Side-chain swaps in a minibinder for a phage tail assembly protein

Target, a phage tail assembly protein from Burkholderiaceae (possibly one domain of it): MADDKKKRREPTPDTLTIELSKTITLGGGGDDTVYTEIVLHEPNLDQLSTFIKKAAKEGALEAMKWLVSSVSAVPLNVLAKVGVRDYYKAQNYLTEFISPPDEDDPEGNGEGSPESGSTPSD

Starting minibinder, 91 residues: DKNRREYLRLKRLVEENFKEAMRTLESFSLSDETKEFFANAFEEDYNLAQAVLEKAKNSPEGFLLTDEEKIYLISIIFFYKFFIFYVKIMQ

Modelled complex:
Amino acid sequence: MADDKKKRREPTPDTLTIELSKTITLGGGGDDTVYTEIVLHEPNLDQLSTFIKKAAKEGALEAMKWLVSSVSAVPLNVLAKVGVRDYYKAQNYLTEFISPPDEDDPEGNGEGSPESGSTPSD
Amino acid sequence: DKNRREYLRLKRLVEENFKEAMRTLESFSLSDETKEFFANAFEEDYNLAQAVLEKAKNSPEGFLLTDEEKIYLISIIFFYKFFIFYVKIMQ
């Protein structure tokens, strides 16, 4: 109910909490770490610079996984167990920081969000 | 239909952002070695993205992209967009 008037034009929050659809447990040597959620933070310029270098060396997918891990402090081996729909939410959040409010170009050089219409049905 | 529209949108995003990333790289004041390094990375990702798009076009369902394939394409689009954005900040 709150913020519904500003949904589209609201500044991207500096944190996002994603509740995982499946709890992930890391451990088994007596100190279990349980993940029920991941909390992402706004990337800083150092993380963005590192992302660009990694994408050029290791490919865009591996760099994006690293960026999500870096801004959430979730180890890559835990992130590998996160469901694709939960991961997609993280990816969308990070996109908003490079998508200025007037990026919806009505002329059709679509800088718009790529996640629209991602239903797996039908 | 919906699958064809989504396919065409992602294909357009890949192709348009690749072209803009390459144009941005050419105009940016970098050593020839660094320009070649990024151009090769952009072209490698572009070829991989085109292979994914070609497979989806020829799928039995027609133009079907799985969630994993969409994540992959979007990651490549983000790389191109972040590079373009990053260069604008530095200029």
């Amino acid at each position: 109910m709150a913020d519904d008037k500003k949904k589209r034009r609201e500044p991207t929050p500096d944190t996002l909490t994603i509740e995982l659809s499946k709890t992930i447990t890391l451990g088994g040597g007596g100190d279990d770490t349980v993940y029920t959620e991941i909390v992402l933070h706004e990337p800083n310029l150092d993380q963005l610079s590192t992302f660009i270098k990694k994408a050029a060396k290791e490919g865009a997918l591996e760099a994006m996984k690293w960026l999500v891990s870096s801004v959430s402090a979730v180890p890559l081996n835990v992130l590998a167990k996160v469901g694709v729909r939960d991961y997609y939410k993280a990816q969308n959040y990070l996109t908003e920081f490079i998508s200025p409010p007037d990026e919806d170009d009505p002329e059709g050089n679509g800088e718009g969000s790529p996640e629209s219409g991602s239903t797996p049905s039908d | 239909d919906k699958n064809r529209r989504e396919y065409l949108r992602l294909k357009r995003l890949v192709e348009e952002n690749f072209k803009e990333a390459m144009r941005t790289l050419e105009s940016f004041s970098l050593s020839d070695e660094t320009k070649e390094f990024f151009a090769n990375a952009f072209e490698e990702d572009y070829n991989l993205a085109q292979a994914v798009l070609e497979k989806a076009k020829n799928s039995p369902e027609g133009f079907l992209l799985t969630d994993e394939e969409k994540i992959y394409l979007i990651s490549i689009i983000f790389f191109y967009k972040f590079f373009i954005f990053y260069v604008k900040i530095m200029q």

The site is mostly helical and largely nonpolar, including the target's L48, F51, I52, A56, A60, L61, M64 and I98, along with polar S49, R85 and Q91. The binder lays helix 3 across it, supported by helix 2. All structures and effects on binding described here come from computation, not from experiment. Each mutant is compared with the parent, the best design up to that point.

1. Q: What does S75I, in binder helix 3, do? A: Predicted affinity falls sharply. The serine rests against the target's A60 and L61 and hydrogen-bonds to its Q91, whereas the mutant cannot be placed reliably. Isoleucine has no hydroxyl and is probably too bulky for this spot.

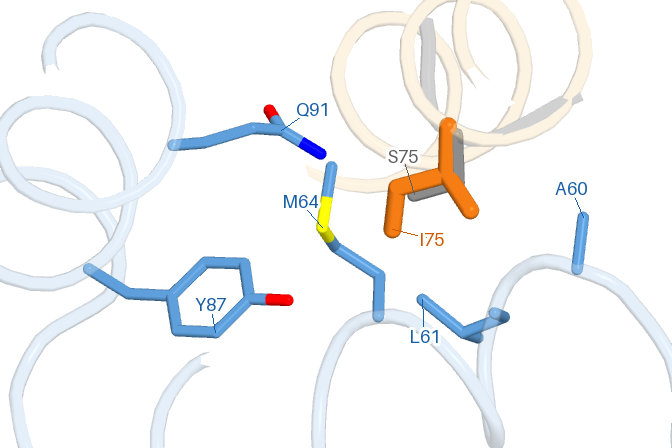
S75I overlaid on the parent's pose near target A60, L61 and Q91, with the old side chain gray, the new one orange and target residues blue. Each close-up shows one of several predicted models, with close polar atoms joined by dashes; the description keeps to bonds found in a majority of the models.

2. Q: How does F37S, in helix 2, fare? A: It is predicted to be harmless, and the parent stays. Serine gives up the ring's contacts with target A56 and K57, and the binder shifts position, so that packing appears dispensable.

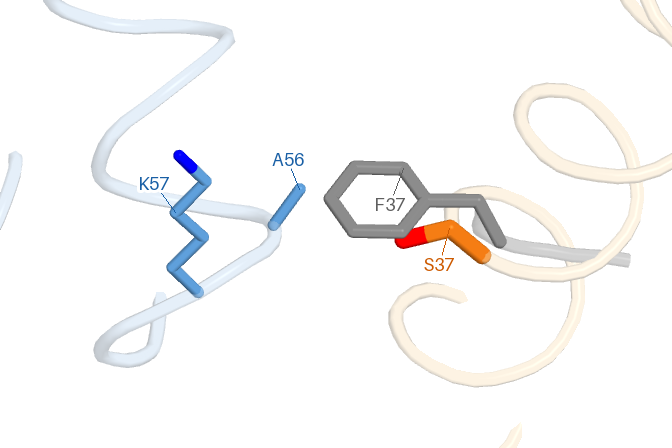
F37S beside target A56 and K57.

3. Q: What follows from I71N, I74P and F79I in helix 3? A: The mutant is far inferior by the score and has no dependable binding mode. In the parent, I71 meets target V84 and Y87, I74 meets target Y88 and Q91, and F79 covers target F51, I52, A55, A56 and A60. Lost nonpolar packing or a proline-distorted helix could each be responsible.

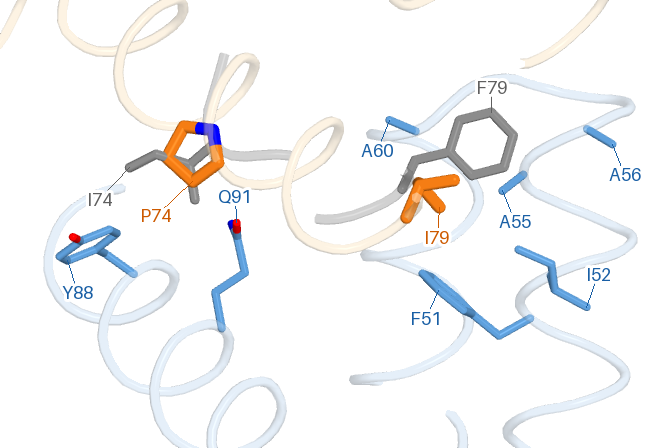
F79I and I74P among target F51, I52, A56, Y88 and Q91.

4. Q: And I74K, F78R and F82D, on the same helix? A: Predicted affinity drops steeply, and no convincing complex forms. The parent's F78 lies against target M64 and T95, and its F82 against target L48, F51 and I98. Burying charges on such an oily surface is probably costly, though no single swap can be blamed.

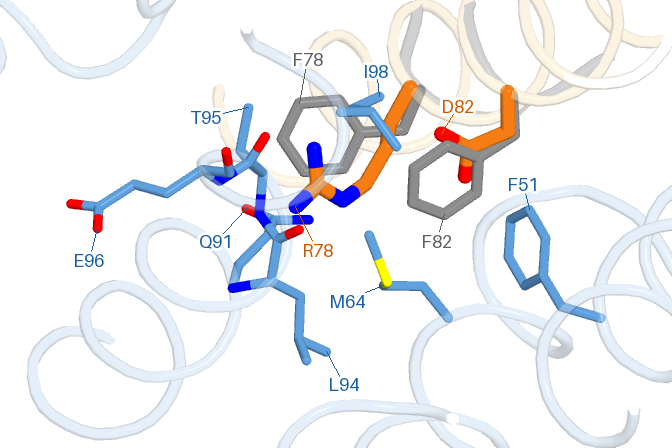
F78R and F82D superimposed on the parent's pose, with target F51, M64, T95 and I98.

5. Q: What comes of lengthening an acid in helix 2 with D45E? A: Predicted affinity rises, and this mutant becomes the parent. Aspartate only grazes target G59 and A60, while glutamate settles against G59 and hydrogen-bonds to the A60 backbone. The extra methylene seems to give the same charge a better reach. Elsewhere, binder F82 gains contact with target I52, and binder Y86 stops packing against target S49.

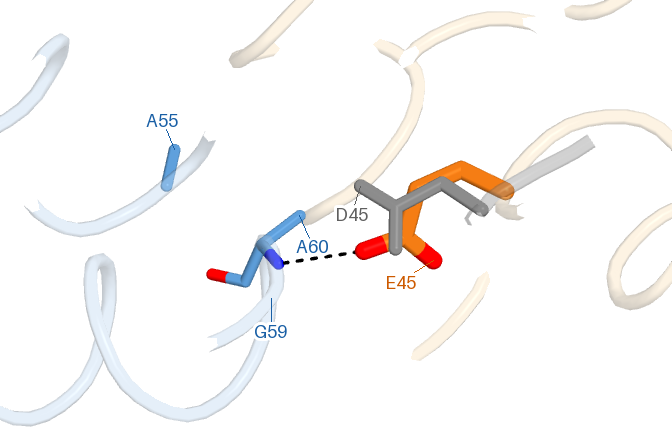
D45E next to target A55, G59 and A60.

6. Q: How do K55R in helix 2 and I74G and I76V in helix 3 perform? A: Together they are predicted to be helpful, and all three carry forward. Binder position 55 has no lasting target contact either way, and position 76 still just brushes target A60. Glycine 74 trades packing against target Y88 and Q91 for a faint touch on Q91, and binder Y72 loosens from target L61. These contacts do not explain the gain.

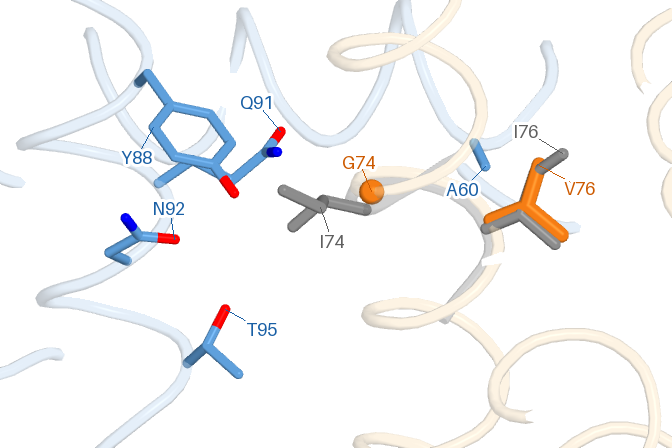
I74G and I76V with target A60, Y88 and Q91.

7. Q: What is the effect of S75H, F78L and K88N, all in helix 3? A: They are predicted to be very harmful. H75 adds contacts, including a hydrogen bond to target Y87, but L78 loses the phenylalanine's hold on target F51, L67, L94 and I98. Binder F79 also leaves target I52 and A60, while binder position 88 stays out of contact. Crowding at 75, an underfilled pocket at 78, or both may outweigh the new bond.

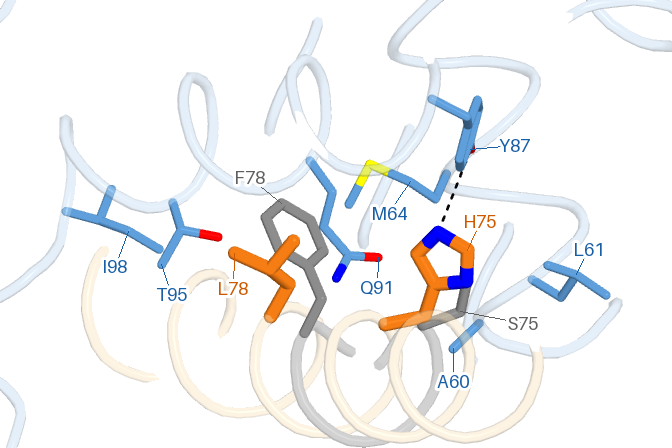
F78L and S75H facing target L61, M64, Y87, Q91 and T95.

8. Q: What happens with A41Y in helix 2 plus D67V and F83W in helix 3? A: Predicted affinity falls a long way, and the binder's placement becomes uncertain. The original residues touch target A56, V84 and I52, respectively. Tyrosine may not fit where alanine sits so near the target, but its effect is not isolated.

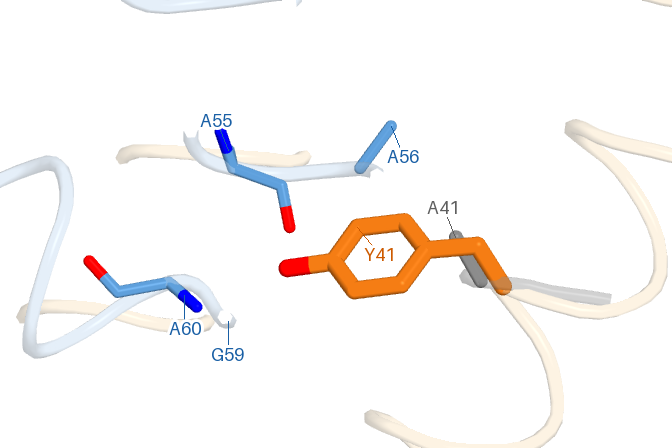
A41Y laid onto the parent's pose by target A55, A56, G59 and A60.

9. Q: Where do F38W in helix 2 and V76M and F82M in helix 3 leave the design? A: It is about level by the score, so the parent is kept. W38 still meets target I52 and A56, M76 skims target A60, and M82 retains target L48, F51, I52 and I98. Nonpolar replacements seem tolerated here, and gains and losses elsewhere may cancel.

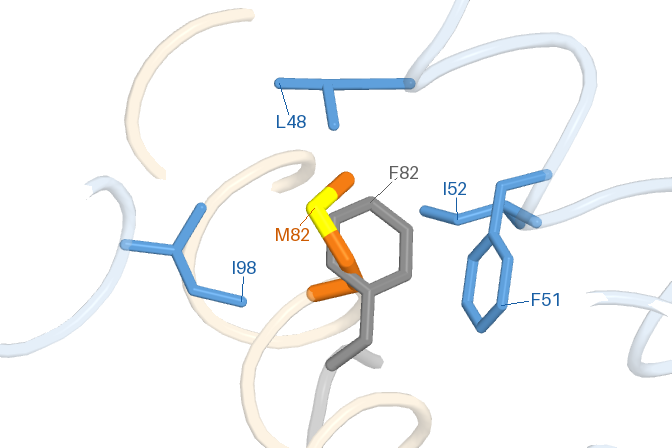
F82M against target L48, F51, I52 and I98.

10. Q: What does Y86H, late in helix 3, change? A: Predicted affinity falls. Tyrosine hydrogen-bonds to target S49, whereas histidine makes no lasting contact. The shorter side chain probably cannot reach this edge of the site, either to bond or to pack.

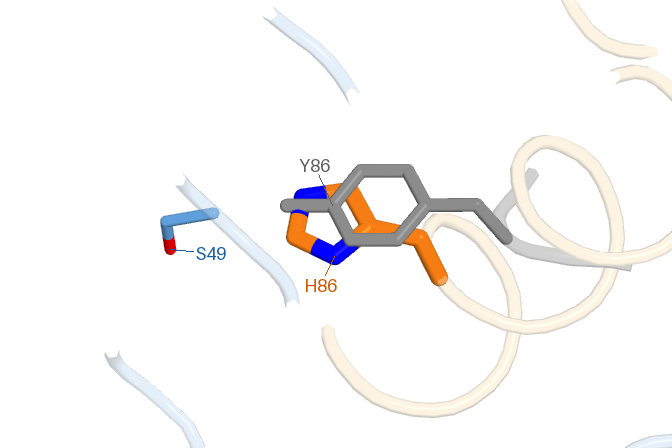
Y86H near target S49.

11. Q: How does the design respond to F28L, in a binder loop? A: Predicted affinity is essentially unchanged, and the swap is not kept. Neither side chain engages the target consistently. Binder F38 loses contact with target I52 at no evident cost.

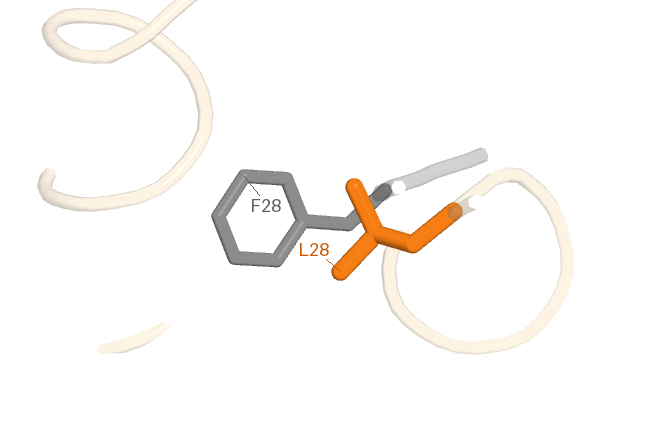
F28L, with no target residue near enough to draw.

12. Q: What about F37V and F38D in helix 2 with F79H in helix 3? A: The mutant is inferior by the score. V37 touches target I52 in place of A56 and K57, while D38 and H79 both lose target I52 and A56. Binder A41 also leaves target A56, and binder Y86 loses its hydrogen bond. Thinner nonpolar cover over this target helix is a plausible cause.

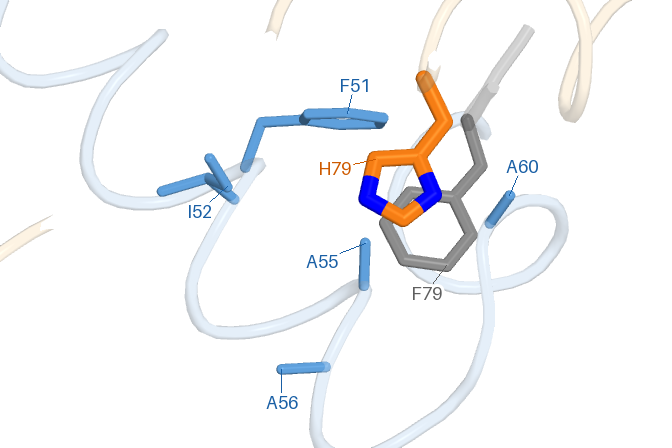
F79H amid target F51, I52, A55, A56 and A60.

13. Q: What results from removing a helix 3 hydroxyl with Y72F? A: The swap is predicted to be harmless, and the parent stands. Either ring only skims target L61. Binder E45 loses its bond to the target's A60 backbone, suggesting that this bond alone does not account for glutamate's value.

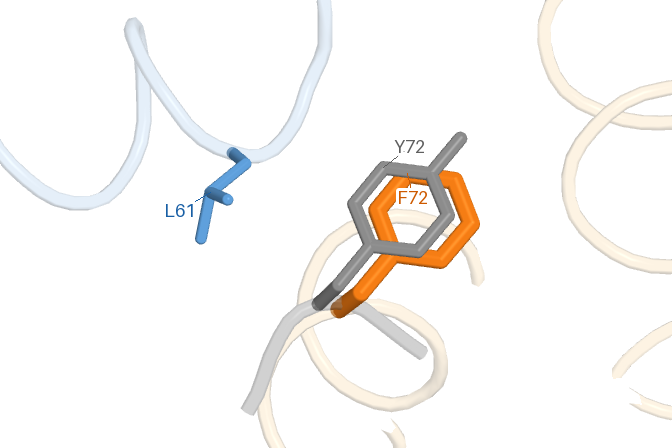
Y72F alongside target L61.

14. Q: How do S75H, F79W and Y86L in helix 3 compare with the parent? A: They are far inferior by the score, leaving no trustworthy model of the complex. Both S75 and F79 sit against target A60, so enlarging them may push the helix away. Leucine also cannot make Y86's hydrogen bond to target S49. The three effects cannot be separated.

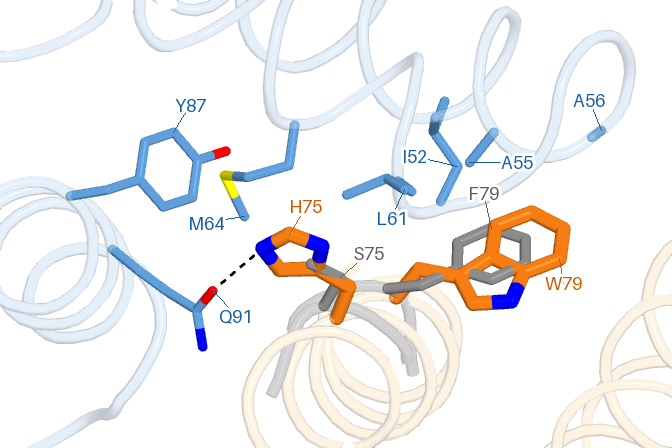
F79W and S75H with target I52, A56, L61, M64 and Q91.

15. Q: What do D67H, S75R and F85W, spread along helix 3, do? A: Predicted affinity falls heavily, and the mutant finds no clear position. In the parent, D67 touches target V84 and F85 touches target I98. A long, charged arginine in serine's small space is a likely problem, though the other swaps may contribute.

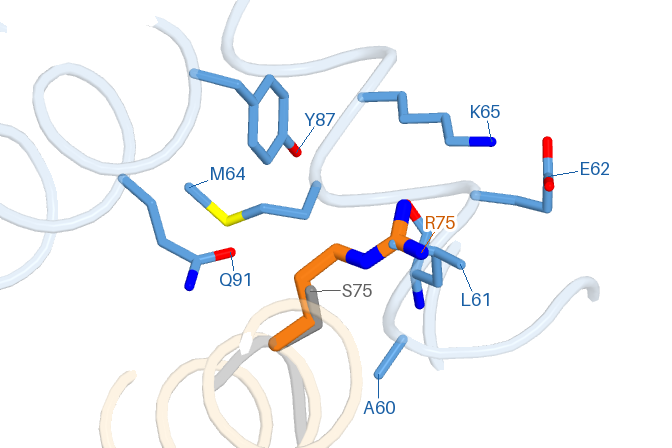
S75R placed on the parent's pose among target A60, L61, M64, Y87 and Q91.

16. Q: And D67V, S75L and K81S, in that helix too? A: This set is predicted to be strongly harmful, with no reliable docked arrangement. The parent's D67 and K81 rest on target V84 and I98, respectively, and both are replaced. Leucine may also overfill position 75, which would agree with the lone S75I swap.

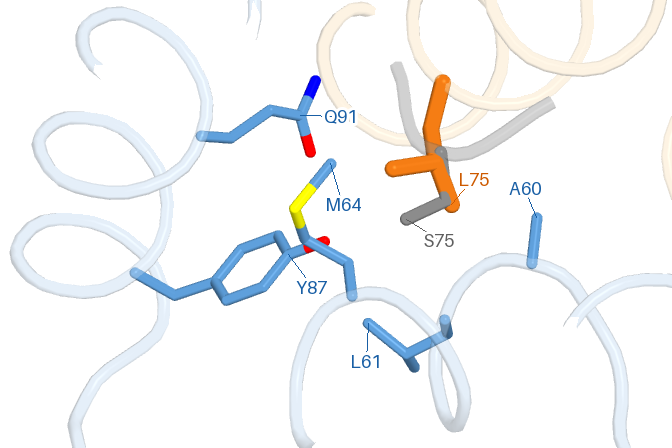
S75L surrounded by target A60, L61, M64, Y87 and Q91.

17. Q: How does E45F, in helix 2, turn out? A: It is far inferior by the score. The ring contacts target A55, G59 and A60 but cannot make glutamate's backbone hydrogen bond, and binder F79 loses its contact with target A60. A rigid ring may disturb neighbouring packing where a flexible polar chain fits.

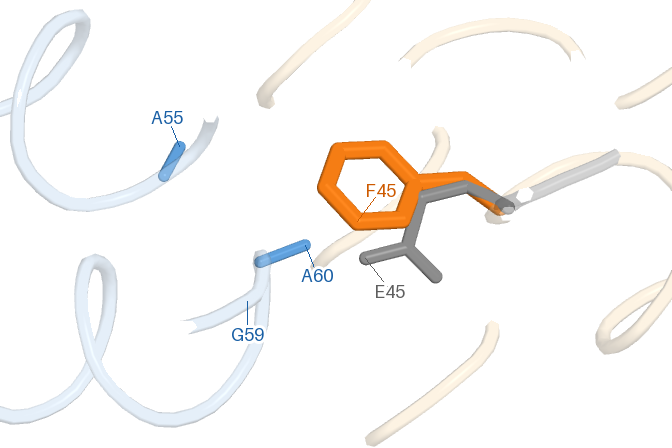
E45F by target A55, G59 and A60, with the parent laid onto the mutant's pose.

18. Q: What does F82A, in helix 3, do? A: Predicted affinity rises sharply, and the mutant becomes the parent. Alanine keeps target L48, F51 and I52, losing only I98. Binder K81 gains a salt bridge to target E103, binder F85 reaches target L48, and binder S75 switches its hydrogen bond from target Q91 to the L61 backbone. Binder F83 leaves target I52, and binder Y86 loses its bond to target S49. The smaller side chain may let the helix seat better overall.

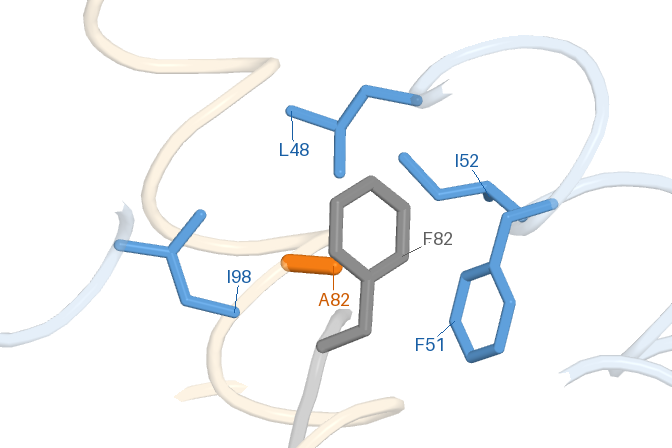
F82A facing target L48, F51, I52 and I98.

The best design overall carries D45E, K55R, I74G, I76V and F82A. It is far superior to the start by the score, and its interface is modelled with confidence.

Final sequence: DKNRREYLRLKRLVEENFKEAMRTLESFSLSDETKEFFANAFEEEYNLAQAVLERAKNSPEGFLLTDEEKIYLGSVIFFYKAFIFYVKIMQ

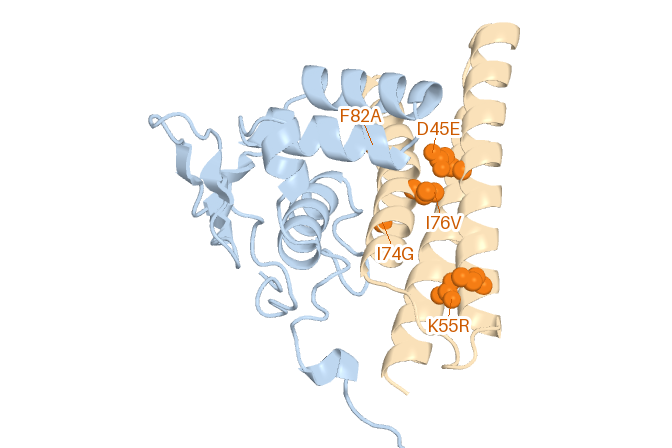
The whole final complex, with the target pale blue, the binder pale orange and side chains that differ from the start as orange spheres.

The predictions favor a mostly nonpolar face on binder helix 3, with each side chain sized to its place. Binder F78 fills the patch around target F51, M64, L94 and I98, F79 covers target A55, A56 and A60, and I71 lies on target V84, Y87 and Y88. These three appear to carry much of the interface, although none is swapped alone. Small residues are favored at two binder positions, serine at 75 and alanine at 82. Around this core, the predictions prefer glutamate at 45 near the target's A60 backbone and tyrosine at 86 beside target S49. Binder positions 28, 37 and 72 tolerate the single swaps tried.

The predictions argue against larger residues at binder position 75, phenylalanine at 45 and histidine at 86. With less certainty, because the swaps come in groups, they also disfavor charges at 78 and 82, polar replacements at 38 and 79, bulk at 41 and proline within helix 3.